# Shaping a minibinder for photosystem II extrinsic protein V

The site on photosystem II extrinsic protein V from Cyanidium caldarium poses a mixed chemical problem. It is built from loops in which acidic side chains, amides and hydroxyls lie among isoleucines and tyrosines. A binder has to cover the nonpolar surface while finding partners for the polar groups it takes out of water.

Target sequence: IEVAKDTNGGILNIAPEQLKRGKRLFNSHCSSCHVGGITKTNPNIGLDLESLSLATPPRNNLDALVDYMKNPTTYDGSESIAQIHPSIASSDIFPKMRDLSEDDLYAIAAHILTQPQIQAEKWGGGKIYYTKRSM

Starting binder, 94 residues: MSEEAKKLLELFEKFAAASRKRFRETGSWKGMMEILEAAKNAPPENKEAYYDLVGVLMSLVDGAPFSKEIEKILERLAKKPPKELLELVKKYAQ

Predicted structure:
């Protein structure tokens, strides 16, 4: 399965073992809030490709998702939210983040970015937060 | 939206603006952190309403586009307002 690496046209094929590792790590570190690609504490913004693409900076690529997990920001990119979202930068508040290497973060990002191809609309709760007539 | 839901939205928008200002001035999301902690510790009978309120506040703090999901949540909150958590929101909306 191919995913975007960056915003410069970079594409990576994700190996099966990386997908398996990413799924396991996502379930153990992220799924309490993000199971099925939703966000329990912010239902307006899921992990579907549309939500990720409309973030600032866009988060629909490996490098940007890894950056987010290191230093999360508001959706408009203006402020750090490390105090209120698990991250490497806030691992003192969110200690599960301490055991994730950079390779682990890439594996999690790969899991997130491959799910739209595998689960389609079911990834992100099966609901799009906009309607086709309003958005 | 109902008038009650619109009134809640106005309060929550004030909270979001105050929270961003506080972060820019002090480096702290203190009010939002307290609300998240309250929701985490909410009694089971209040948990759904507290998470509904957190979801709207986080969406507004986050700067995300307004959506139909947020409108539905505001209408639910207007019908059964979580009064104790709303007082905390009002405190930090200043």
């Amino acid at each position: 399965i191919e995913v975007a690496k960056d915003t410069n046209g970079g594409i990576l094929n994700i190996a099966p073992e990386q997908l398996k590792r990413g799924k396991r790590l996502f379930n153990s570190h992220c799924s309490s809030c993000h199971v099925g690609g939703i966000t329990k504490t912010n239902p307006n913004i899921g992990l579907d490709l549309e939500s990720l693409s409309l973030a600032t900076p866009p988060r629909n690529n490996l490098d940007a998702l890894v950056d987010y997990m290191k230093n999360p920001t508001t959706y408009d990119g203006s402020e750090s939210i490390a105090q209120i979202h698990p991250s490497i930068a806030s691992s003192d508040i969110f200690p599960k983040m301490r055991d994730l290497s950079e390779d682990d973060l890439y594996a999690i990002a790969a899991h997130i970015l491959t799910q739209p191809q595998i689960q389609a609309e079911k990834w992100g709760g099966g609901k799009i937060y906009y309607t086709k007539r309003s958005m | 939206m109902s008038e009650e839901a619109k009134k809640l939205l106005e309060l929550f928008e004030k909270f979001a603006a105050a929270s961003r200002k506080r972060f820019r001035e002090t480096g702290s999301w203190k009010g939002m952190m307290e609300i998240l902690e309250a929701a985490k510790n909410a009694p089971p009978e209040n948990k759904e309403a507290y998470y509904d309120l957190v979801g709207v506040l986080m969406s507004l703090v986050d700067g995300a586009p307004f959506s139909k999901e947020i409108e539905k949540i505001l209408e639910r909150l207007a019908k059964k307002p979580p009064k104790e958590l709303l007082e905390l929101v009002k405190k930090y909306a200043q």

Every structure here is modeled, and every binding outcome is a prediction drawn from the modeled interface rather than a measurement.

At the start, binder helices 1 and 2 face the target loop running from D76 to I84. Helix 3, the following loop and the beginning of helix 4 lie mainly against target T41 to I45 and T74 to D76. Each mutant is made from, and compared with, the current lead, meaning the best design so far.

## R20K

In helix 1, binder R20 forms a salt bridge with target D76 and a hydrogen bond with target S78. With lysine in its place, predicted binding is essentially unchanged, and the starting design remains the current lead.

K20 keeps the positive charge but only grazes target D76. The arginine's specific bonds therefore seem to add little, although contacts shifting elsewhere could mask their loss.

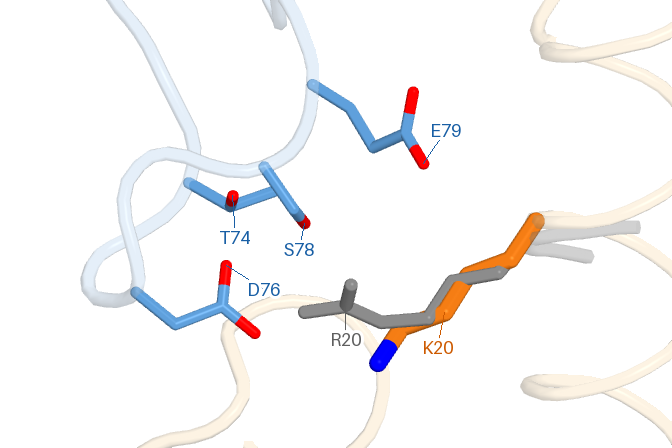
R20K near target T74, D76, S78 and E79, with the old side chain gray, the new one orange and target residues blue. In every panel, a dashed line is a polar contact in that particular model; some don't hold up in repeat predictions, and the text doesn't count them.

## M58F and E69R

Binder M58, in helix 3, rests against target N42 and I84, while binder E69, in helix 4, hardly reaches target P43 and Y129. The double mutant is expected to be a far stronger binder and becomes the current lead.

F58 keeps the methionine's partners and adds target T41 and I81. R69 lies against target P43 and I128 and hydrogen-bonds to the P43 backbone. The aromatic ring plausibly fills the space between the target loops more completely, but the swaps arrive together, so neither can take the credit alone.

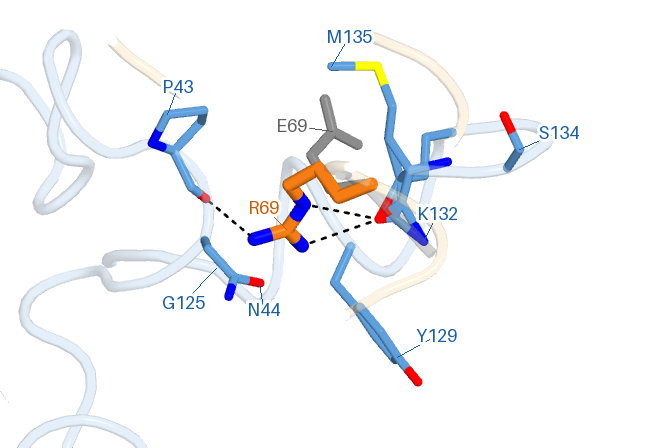
E69R with surrounding target residues, including P43, N44, Y129 and K132.

## S28Y and D62M

The binder's loop residue S28 only brushes target Q83. Binder D62, in helix 3, hydrogen-bonds to target N42 and the Y75 backbone, sits against T74 and Y75, and pairs its own backbone with that of Y75 and D76. Predicted affinity decreases sharply, and neither swap is kept.

Y28 remains marginal. M62 preserves the backbone pairing and touches target T74 and I81, but cannot make the aspartate's side-chain hydrogen bonds. Their loss is the likelier cause, though this mutant does not isolate it.

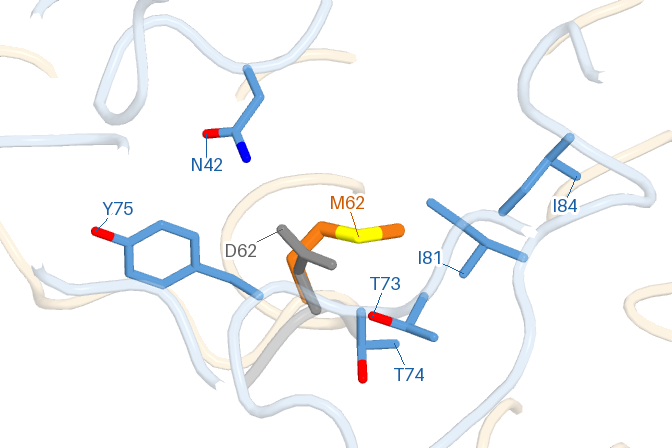
D62M among target N42, T73, T74, Y75, I81 and I84.

## L36M and F58M

In the current lead, L36 of helix 2 contacts target T41 and I84, and binder F58 spans target T41, N42, I81 and I84. With methionine at both positions, predicted binding is reduced, so leucine and phenylalanine stay.

Neither methionine holds on to target T41, and M58 also gives up target I81. This fits the idea that filling the space between the loops matters, with the share of each swap unresolved.

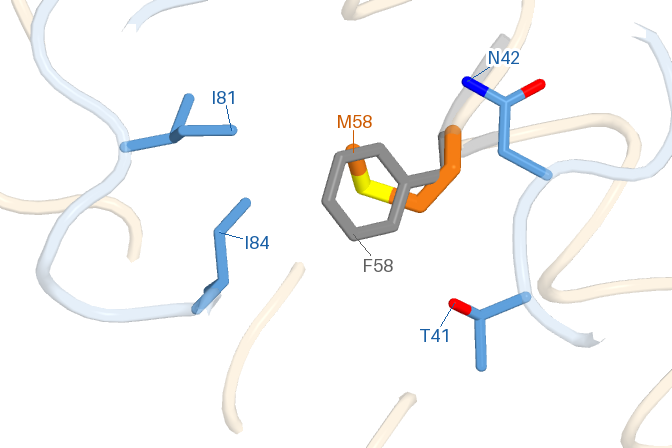
F58M beside target T41, N42, I81 and I84.

## G63K

Binder G63, in the loop after helix 3, makes only glancing contact with target D76. The lysine mutant is expected to be a weaker binder and is set aside.

K63 forms a salt bridge with target D76, but binder R20 loses its bonds to target D76 and S78, and binder D62 loses its backbone bond to D76. Glycine may permit a turn that supports this backbone pairing, which the new charge pair does not make up for.

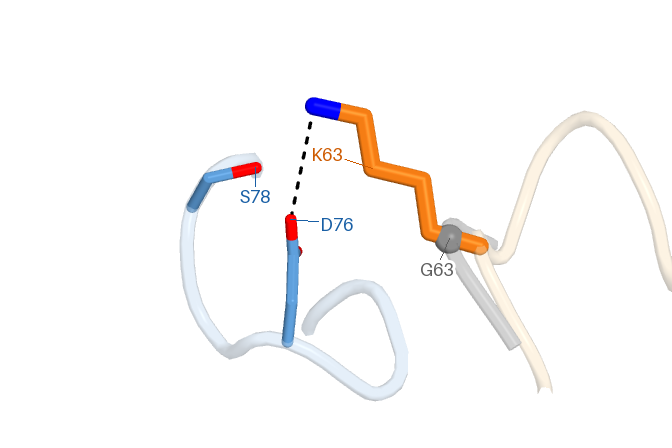
G63K next to target D76 and S78.

## D62R

This swap alone replaces the binder aspartate that links target N42 with the T74 to D76 segment. Predicted binding is greatly reduced, and the current lead keeps D62.

The mutant cannot be placed reliably on the target, so its contacts are unknown. A long, positive side chain probably fits poorly where a short carboxylate accepts hydrogen bonds.

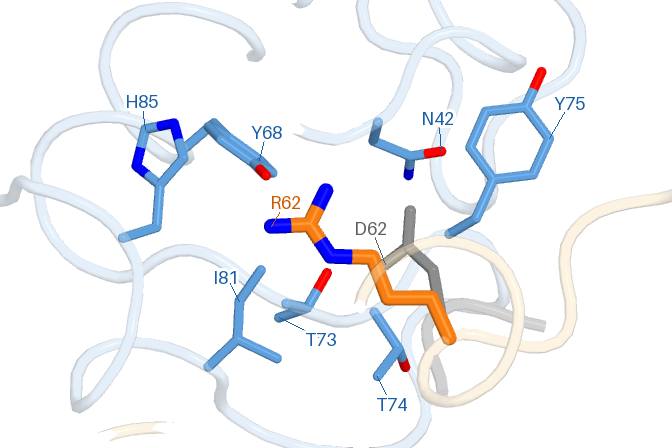
D62R with nearby target residues, including N42, T74, Y75 and I81.

## I73W

Binder I73, in helix 4, is just within reach of target P43. Tryptophan here brings a large decrease in predicted affinity and is not carried forward.

W73 makes fuller contact with target P43, yet binder S59 loses its hydrogen bond to target N44, and binder F23 and W29 lose contact with target S80 and E79, respectively. The bulky ring may lever the binder out of position.

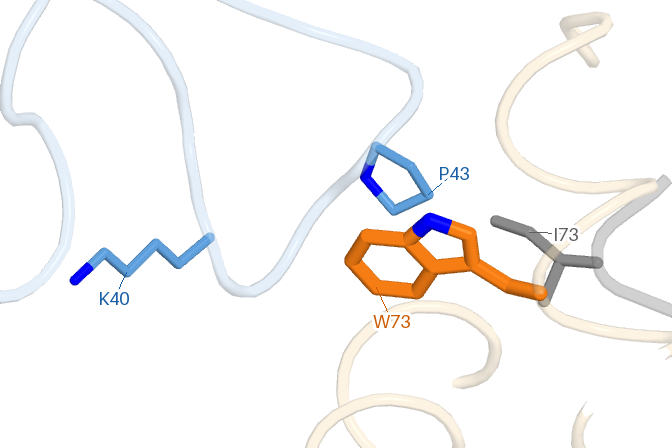
I73W alongside target K40 and P43.

## R69I

Binder R69 touches target P43 and I128 and donates a hydrogen bond to the P43 backbone. Predicted binding is slightly improved with isoleucine, making this mutant the current lead.

I69 retains only the nonpolar contact with target P43. The arginine's hydrogen bond thus appears dispensable, and a compact hydrophobic group may suit the proline ring a little better.

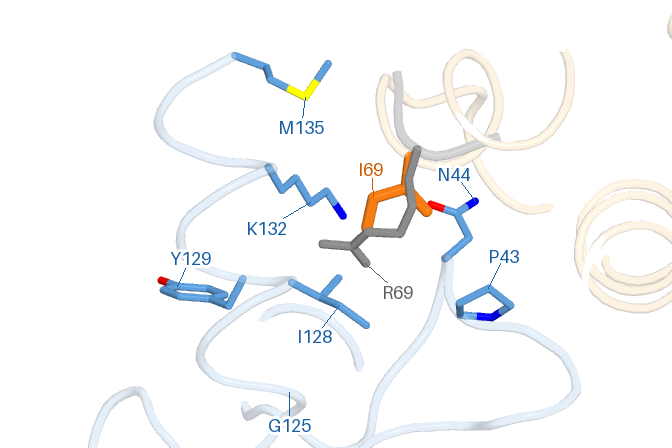
R69I amid target residues including P43, N44, I128 and K132.

## M33L

In helix 2, binder M33 leans on target Q83. Leucine leaves predicted affinity about level, and methionine is retained.

L33 only skims target Q83 and I84. Binder M32 and L36 slip away from target I84 as contacts form elsewhere, so either the changes offset each other or the methionine contributes little.

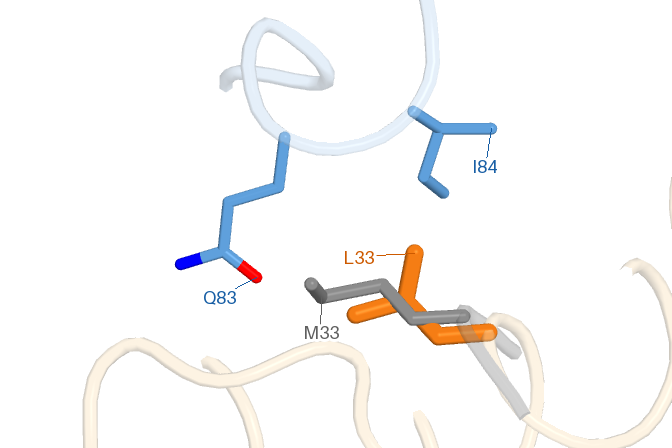
M33L facing target Q83 and I84.

## Y51Q

In the current lead, Y51 of helix 3 lies across target K40 and T41. This mutant is expected to be a much weaker binder, and the tyrosine stays.

Q51 hydrogen-bonds to the backbone of target K40, but the ring's packing is gone, and binder F58 loses target T41 and N42. The broad aromatic surface probably helps seat helix 3 against this loop.

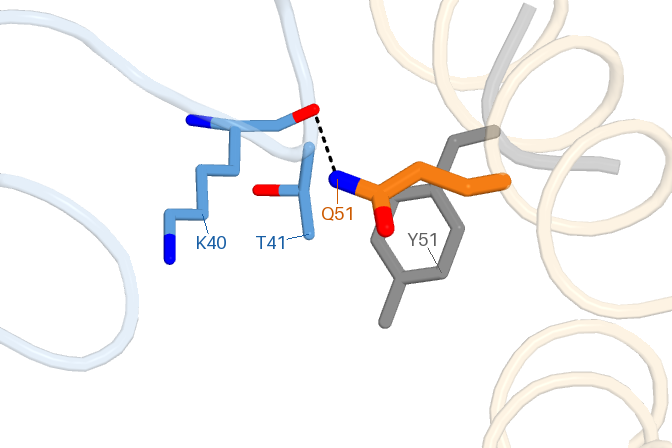
Y51Q by target K40 and T41.

## S59A

The hydroxyl of binder S59, in helix 3, hydrogen-bonds to target N44. On swapping to alanine, predicted affinity decreases steeply, so serine is kept.

A59 still touches target N44 but cannot bond to it. Farther away, binder R20 loses its bonds to target D76 and S78, and binder F23 leaves target S80. The hydroxyl may help align the whole binder.

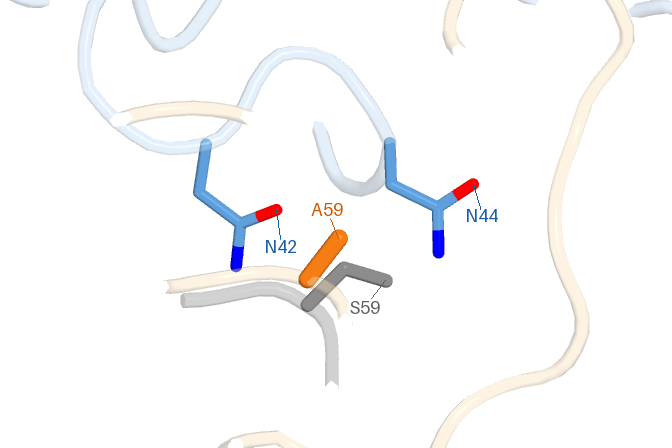
S59A near target N42 and N44.

## S28T

Binder S28, in the loop before helix 2, sits at the fringe of target Q83. Predicted binding is effectively unchanged by threonine, and the current lead stands.

T28 is just as peripheral, which likely explains the tolerance. New contacts between binder helix 4 and target Y130 bring no evident benefit.

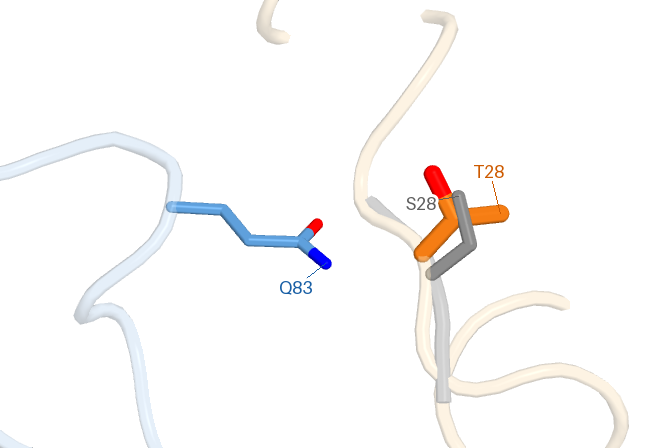
S28T beside target Q83.

## I69K

Binder I69 rests on target P43. With lysine, predicted binding is reduced, and the swap is dropped.

K69 touches target P43 and hydrogen-bonds to its backbone, as arginine does. Both basic residues trail isoleucine, suggesting that this bond does not repay the cost of a positive charge near the proline and the target's basic C-terminal stretch.

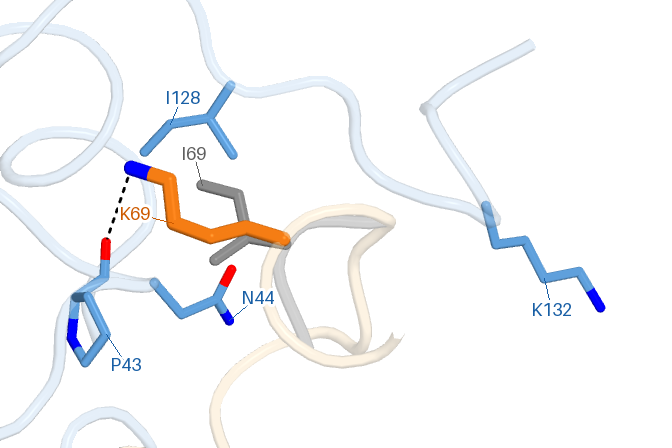
I69K with target P43, N44, I128 and K132.

## K68E

At the start of helix 4, K68 of the current lead contacts target M135. Predicted affinity increases with glutamate, and this mutant takes over as the current lead.

E68 has no persistent target partner, while binder I69 gains contact with target N44. These contacts do not clearly explain the gain. Reversing the charge may relieve repulsion from target K132 and R133.

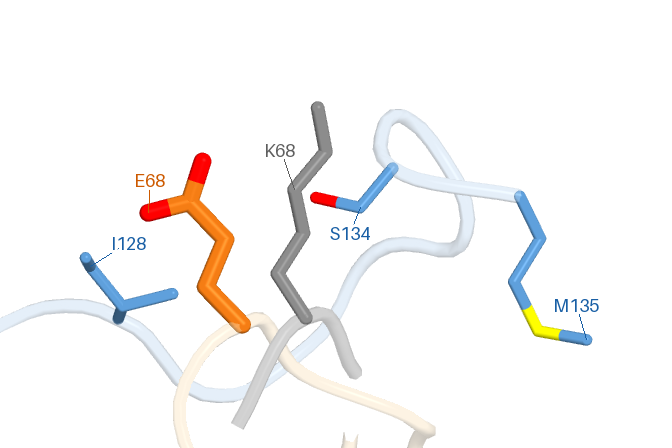
K68E with target I128, S134 and M135.

## F58H and D62F

Both swaps fall in binder helix 3, where F58 meets target T41, N42, I81 and I84, and D62 bonds to target N42, Y75 and D76. The double mutant is expected to be a far weaker binder and is not adopted.

H58 hydrogen-bonds to the backbone of target T41 but lets go of target I81 and I84. F62 reaches those isoleucines and keeps the backbone pairing, yet lacks the aspartate's side-chain bonds. The polar and nonpolar groups may now be misplaced, although the separate effects are unknown.

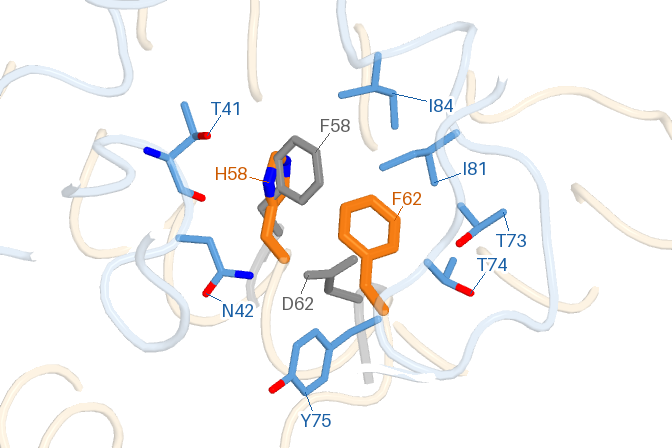
F58H and D62F among target residues including T41, N42, Y75, I81 and I84.

## The design with M58F, K68E and E69I

The best design overall carries M58F, K68E and E69I, the last reached by way of arginine. It is expected to be a far stronger binder than the starting design, and its interface is modeled with confidence.

Final sequence: MSEEAKKLLELFEKFAAASRKRFRETGSWKGMMEILEAAKNAPPENKEAYYDLVGVLFSLVDGAPFSEIIEKILERLAKKPPKELLELVKKYAQ

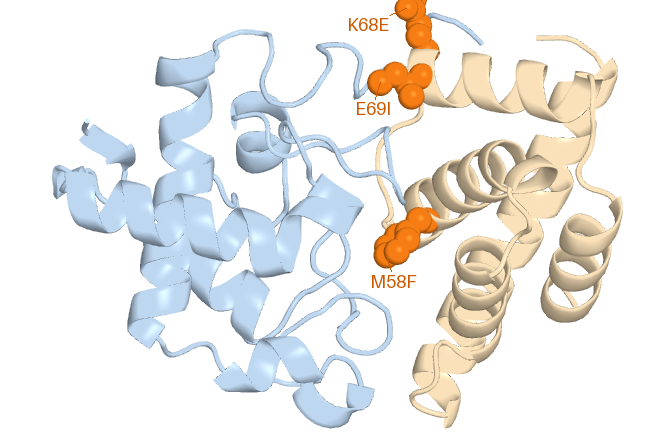
The whole final complex, with the target pale blue, the binder pale orange and the side chains changed by M58F, K68E and E69I as orange spheres.

## What this target wants

The predictions favor an interface centered on binder helix 3 that combines aromatic packing with short polar side chains. Tyrosine at binder position 51 covers target K40 and T41. Phenylalanine at 58 bridges target T41 and N42 to I81 and I84, although its support comes only from paired swaps. Serine at 59 bonds to target N44, and aspartate at 62 to target N42 and the Y75 backbone.

Around this center, the predictions favor glycine at binder position 63, glutamate over lysine at 68, and isoleucine over a basic residue at 69. Binder W29, M32 and L36 cover target I84, but none is varied alone. Binder positions 20, 28 and 33 tolerate the conservative swaps tried.

The changes to avoid are removing the side-chain hydrogen bonds at binder positions 59 and 62, making 51 or perhaps 58 more polar, and putting a bulky ring at 73. A new salt bridge or hydrogen bond is no assurance of better predicted binding, especially when existing contacts are lost in making it.